The target was a type II toxin-antitoxin system PemK/MazF family toxin from Lacticaseibacillus paracasei.

Target sequence: MIKSNFSVPLPGQIYKFDTTSSSKAGHEQMGYRPQLVISVESKNRITGVVSCLPITSRDHGYPSHIALPDGLTIKGFIETEHVNTYDLQFRQAKLVGDVPPEVLEQARRYVALSLGIA

Starting minibinder: GLNLSPEERDDRAELWAGIKRDYAQQEAVAKKFAKELAAEEKRTGKKVDFMKFARKYMKKHGLSRGHLFHMFTEYLEYRQSLQ

Structure prediction before any mutation:
């Protein structure tokens, strides 16, 4: 459950936080990758855990990676095959941007297809 | 979330409208790609390698990196329809 002084993460928002299982010095870039929220608001609010896709600055060439459109605050590629869940309040996540609905729906579409949902 | 001025909201709205138009165009191209891939499989009776066919198609039509994901999702839908 998300506490009242932390805004509920919304799908399409991008957060930054340390994704490692152990604490690291705060200025290191290892594990501080942008994460796109793909889970629905009600799930995020009720469970307190949020499903995310990481964004990498590197084009690895995989067809499952979404090239973010030019002009967005956050640049790079969404790794749609790496769904992970995080407690963003516990990790002191910072809201750093968002994506248009079309980008969000494309990311969600791949995840659905990968689970056999048409 | 984001705290935007009226000018920033207008600029963002124009940017997002442009992205919406680009995505619609990219989806249309990806559907044509999937139809051509399906036609090649019908002609040869053999499963086509997605990446090889996609790279060739992108080079032939001058398509940017942004098209690849749309082509891949249309390909996956085509594969699912064969089940």

All structures and binding outcomes here were computed predictions, and none came from an assay.

The first design carried F72→V, L76→M and E77→K in binder helix 3. F72 had rested against the target's P63, S64 and Y110, L76 against Y110, and E77 against L113 while forming a salt bridge with R109. The predicted effect on binding was unfavorable, and the starting sequence remained the current lead. V72 lost S64, M76 shifted to L113, and K77 put a positive charge beside R109. Repulsion and thinner packing were both plausible causes.

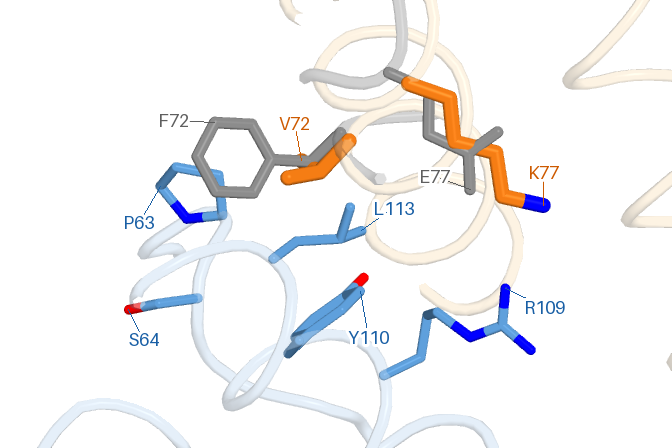
F72→V and E77→K near the target's P63, R109 and Y110, with old side chains gray, new ones orange and target residues blue. Each close-up shows one of several predicted models, with close polar atoms joined by dashes; the text follows the consensus of the predictions, so the two can differ.

Next came L15→Y and E27→Q in helix 1, with E77→D. L15 had touched the target's G71, E27 had no steady partner, and E77 had paired with R109. The computed consequence for complex formation was a large loss. Y15 added hydrogen bonds to the backbone of the target's D70 and G71, Q27 grazed Q106, and D77 kept the salt bridge but lost L113. These contacts did not explain so large a drop.

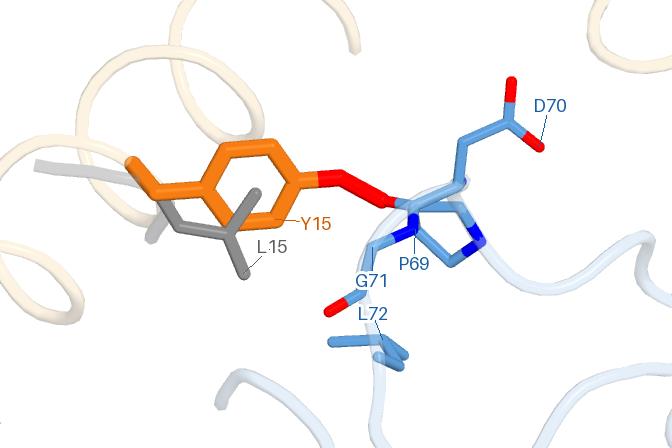
L15→Y beside the target's D70 and G71.

Y23→F, R65→T and E77→Y followed. Y23, in helix 1, had lain against the target's E102, V103 and Q106. R65, in helix 3, had formed a salt bridge with the target's D59, leaned on F77 and hydrogen-bonded to the Y62 backbone, while E77 had paired with R109. The variant was predicted to be affinity-lowering. F23 kept its neighbors, but T65 made no lasting contact and Y77 offered R109 only packing and a hydrogen bond. The lost charge pairs were the likely cost.

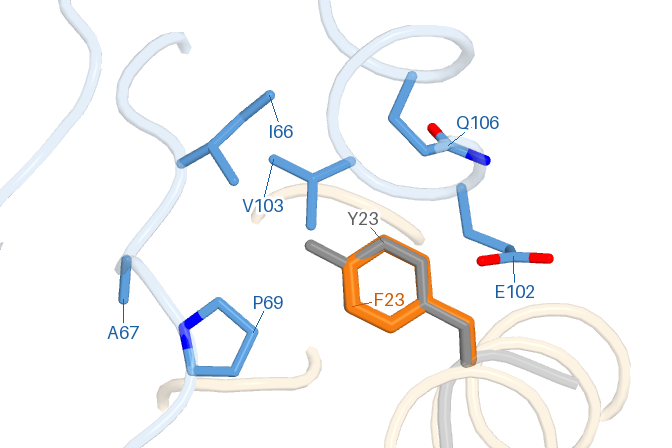
Y23→F among the target's E102, V103 and Q106.

R12→W, I19→A and R65→K were tested together. In helix 1, R12 had formed a salt bridge with the target's D98 and I19 had covered P69 and P100; R65 had engaged D59. This binder was expected to grip far more loosely than the current lead. It could not be placed reliably, so the reasons were guesses: tryptophan cannot form a salt bridge, alanine covers little surface, and lysine has fewer hydrogen-bond donors than arginine.

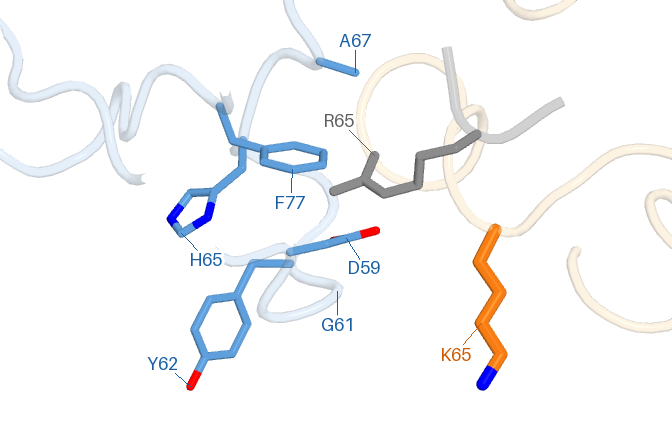
R65→K laid onto the earlier pose, near the target's D59, Y62 and F77.

Another design combined R12→D, K20→E and L68→W. R12 had paired with the target's D98, K20 in helix 1 had touched E102, and L68 in helix 3 had met P63. The modelled effect on binding was strongly unfavorable, and no dependable complex emerged. The new acids would have faced acidic target residues, suggesting repulsion, though the bulky tryptophan may have contributed.

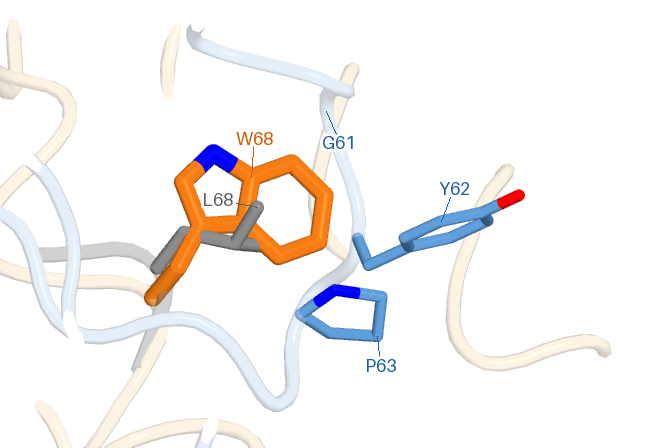
L68→W laid onto the earlier pose, beside the target's G61, Y62 and P63.

R12→L, L15→F and Y23→R all altered helix 1, where the old residues had met the target's D98, G71 and the patch around V103, respectively. The prediction for complex formation was a heavy loss. The binding geometry was uncertain, but removing the D98 salt bridge and replacing a packed ring with a charged side chain could each have hurt.

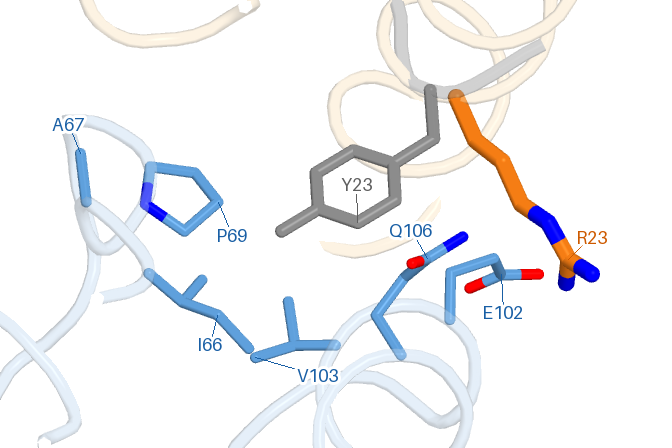
Y23→R laid onto the earlier pose, near the target's E102, V103 and Q106.

E77→D was then made alone, shortening the acid that had contacted the target's R109 and L113. It was predicted to be affinity-preserving, and the current lead stayed. D77 held the salt bridge without reaching L113, so charge seemed to matter more than length. This pointed to L15→Y, E27→Q or the combination as the source of the second design's loss.

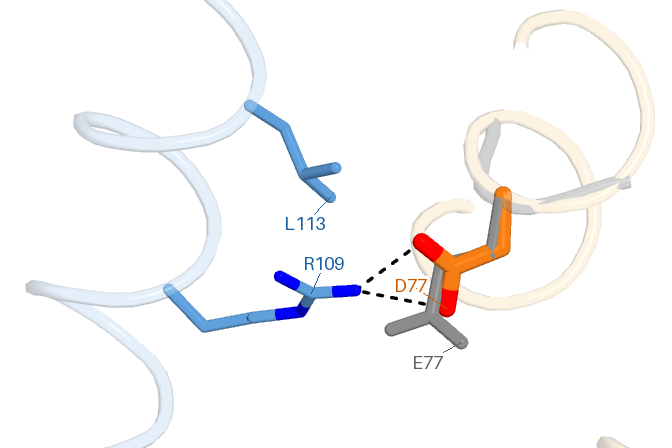
E77→D beside the target's R109 and L113.

F69→S replaced a helix 3 ring that had touched the target's S64, I66, T80, Q106 and Y110. The binder was expected to hold the target more tightly, and it became the current lead. S69 stayed against I66 and hydrogen-bonded to Q106, while the binder's R65 gained a hydrogen bond to the backbone of the target's H65. The ring may have crowded this partly polar site, with serine letting the helix settle better.

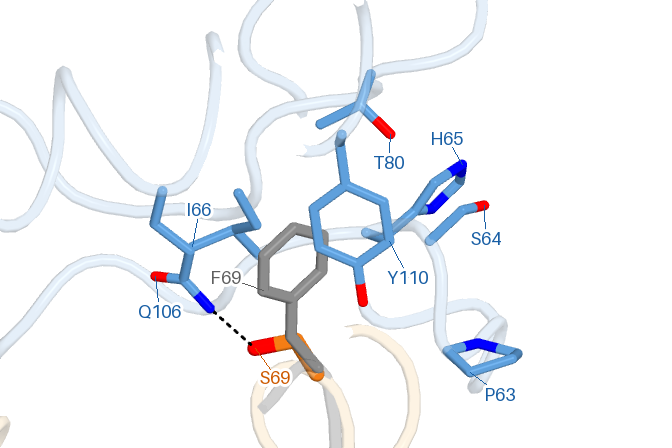
F69→S among the target's S64, I66, Q106 and Y110.

On that background, F50→R changed a helix 2 residue that had rested on the target's P63. Its computed effect on binding was severely unfavorable, leaving no trustworthy placement. Aromatic rings stack well on proline, and arginine probably could not substitute. It may also have disturbed the binder's own packing.

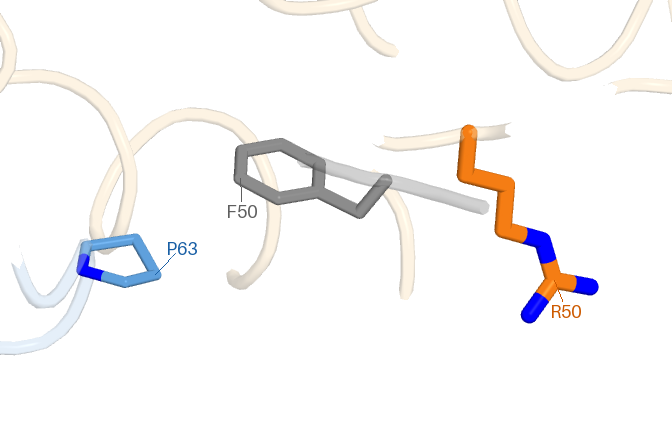
F50→R laid onto the earlier pose, next to the target's P63.

G1→V altered the binder's N-terminal loop, which had only brushed the target's L95. It made essentially no predicted difference to complex formation and was not kept. V1 skimmed the target's Q13 and L95, apparently too peripheral to matter.

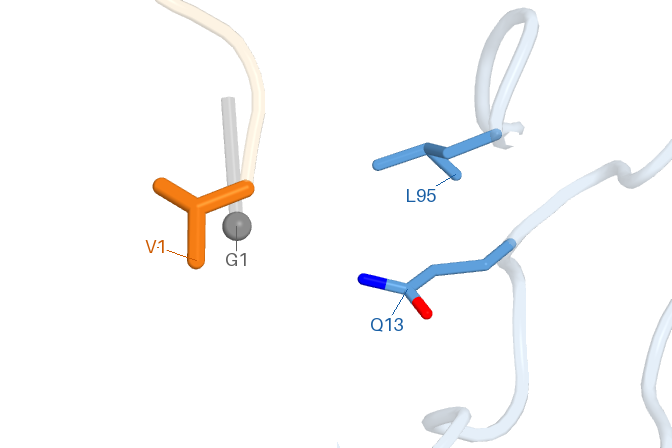
G1→V near the target's Q13 and L95.

G1→Y, I19→Y and L68→W introduced aromatic side chains. G1 had grazed the target's L95, I19 had nestled against P69, L72 and P100, and L68 had touched P63. The variant was modelled as sharply affinity-lowering. Y1 reached the target's D98 and W68 added G61, but Y19 lost L72. The binder's W16 left D98 and P101, and its Y23 lost a hydrogen bond to Q106. The extra bulk may have displaced helix 1.

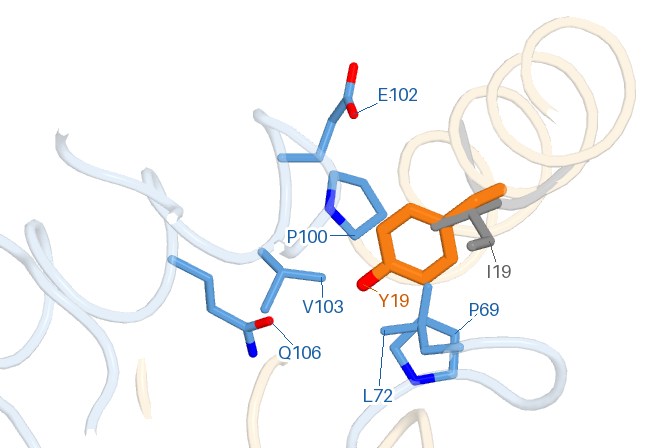
I19→Y near the target's P69, L72 and P100.

The next mutations were I19→V, Y23→K and F72→Y. I19 had contacted the target's P69, L72 and P100; Y23 its E102, V103 and Q106; and F72 its P63, S64 and Y110. The expected grip was looser than the current lead's. Y72 kept the same partners, V19 lost the target's L72, and K23 gave up V103 and Q106 while forming a salt bridge with E105. That charge pair apparently did not repay the lost packing.

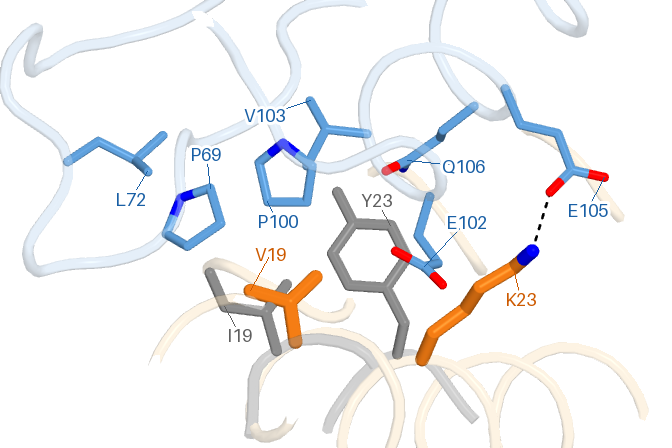
Y23→K and I19→V near the target's P69, P100, V103 and E105.

F50→L, R65→Y and F72→V came together. Both phenylalanines had pressed against the target's P63, and R65 had bound D59 and the backbone of Y62 and H65. The predicted effect on binding was very unfavorable, with no credible docked arrangement. Shrinking the cover over P63 and removing the arginine were both reasonable suspects.

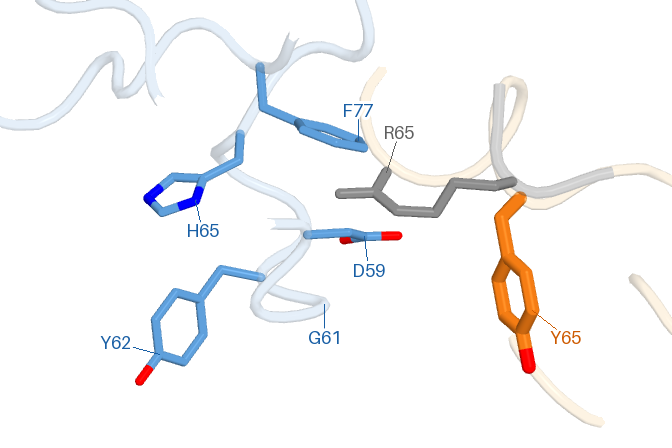
R65→Y laid onto the earlier pose, near the target's D59, Y62 and H65.

Y23→F and E27→D were joined by T73→V in helix 3. Y23 had lain along the target's E102, V103 and Q106, hydrogen-bonding to the last; E27 had lacked a stable contact; and T73 had just reached R109 and L113. The computed result for complex formation was a gain, making this the current lead. F23 kept the packing without the hydrogen bond, D27 brushed Q106, and the binder's H70 now hydrogen-bonded to Q106. V73 settled against the target's Y110 and made a backbone hydrogen bond with it. A snugger helix 3 may have helped, but no mutation could be credited alone.

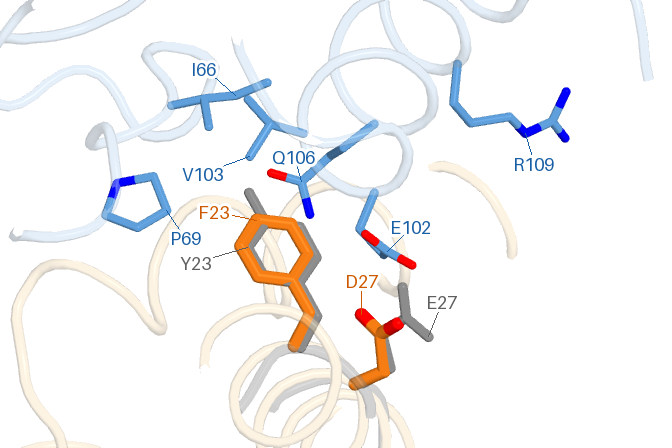
Y23→F and E27→D near the target's V103, Q106 and R109.

R65→M, L76→M and E77→K were applied to that sequence. R65 had held the target's D59, F77 and nearby backbone, L76 had touched Y110 and L113, and E77 had paired with R109. The variant was predicted to be strongly affinity-lowering. M76 kept its partners, but M65 touched only the target's G61 and K77 faced the like-charged R109. The hydrogen bonds from the binder's S69, H70 and V73 also disappeared, suggesting that helix 3 had slipped without its salt bridges.

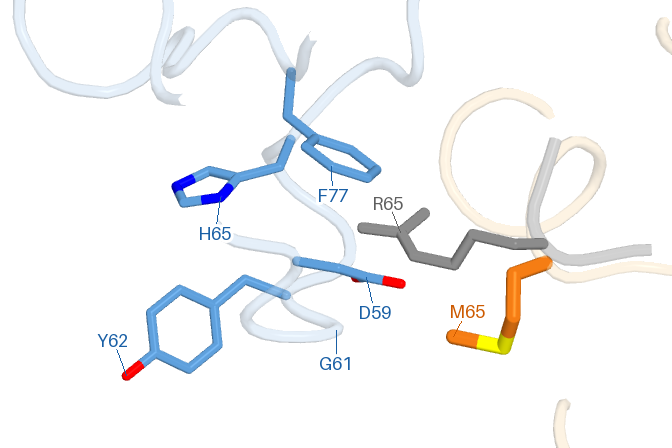
R65→M, from the combined variant, near the target's D59, G61 and F77.

R65→M was also made alone, replacing the arginine that had bound the target's D59 and the Y62 and H65 backbone. The modelled grip was much weaker than the current lead's. M65 again reached only G61, while the binder's S69 lost the target's Y110 and H70 lost its hydrogen bond to Q106. This mutation sufficed for a large loss, probably because methionine offered neither charge nor hydrogen-bond donors.

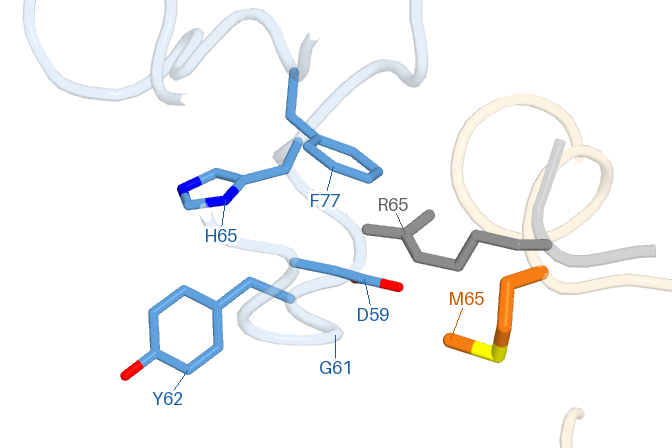
R65→M alone, near the target's D59, Y62 and H65.

The best design carried Y23→F, E27→D, F69→S and T73→V. It was predicted to bind far better than the starting minibinder, through a confidently modelled interface.

Final sequence: GLNLSPEERDDRAELWAGIKRDFAQQDAVAKKFAKELAAEEKRTGKKVDFMKFARKYMKKHGLSRGHLSHMFVEYLEYRQSLQ

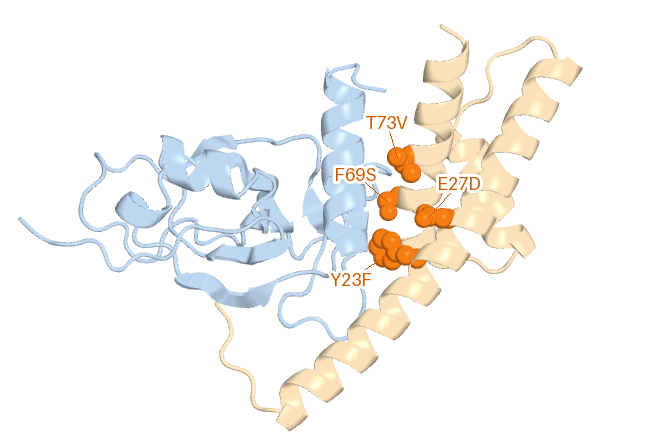
The final complex, with the target pale blue, the binder pale orange and side chains that differ from the start as orange spheres.

For this target, the predictions favored arginine at binder position 65, pairing with the target's D59 and the neighboring backbone. They also favored an acid of either length at 77 opposite R109, and a small polar serine at 69 near I66 and Q106. The target's P63 was best covered by the binder's F50, M51, L68 and F72, and its Y110 by F72, V73 and L76.

In helix 1, the favored designs kept R12 opposite the target's D98, W16 and I19 around P100, and an aromatic ring at 23 against V103, though these positions were never varied alone. The predictions argued most directly against losing R65 or putting arginine at 50. Combined mutations also cautioned against like charges facing the target's D98, E102 or R109, added bulk at binder positions 15, 19 and 68, and smaller side chains at 19 and 72.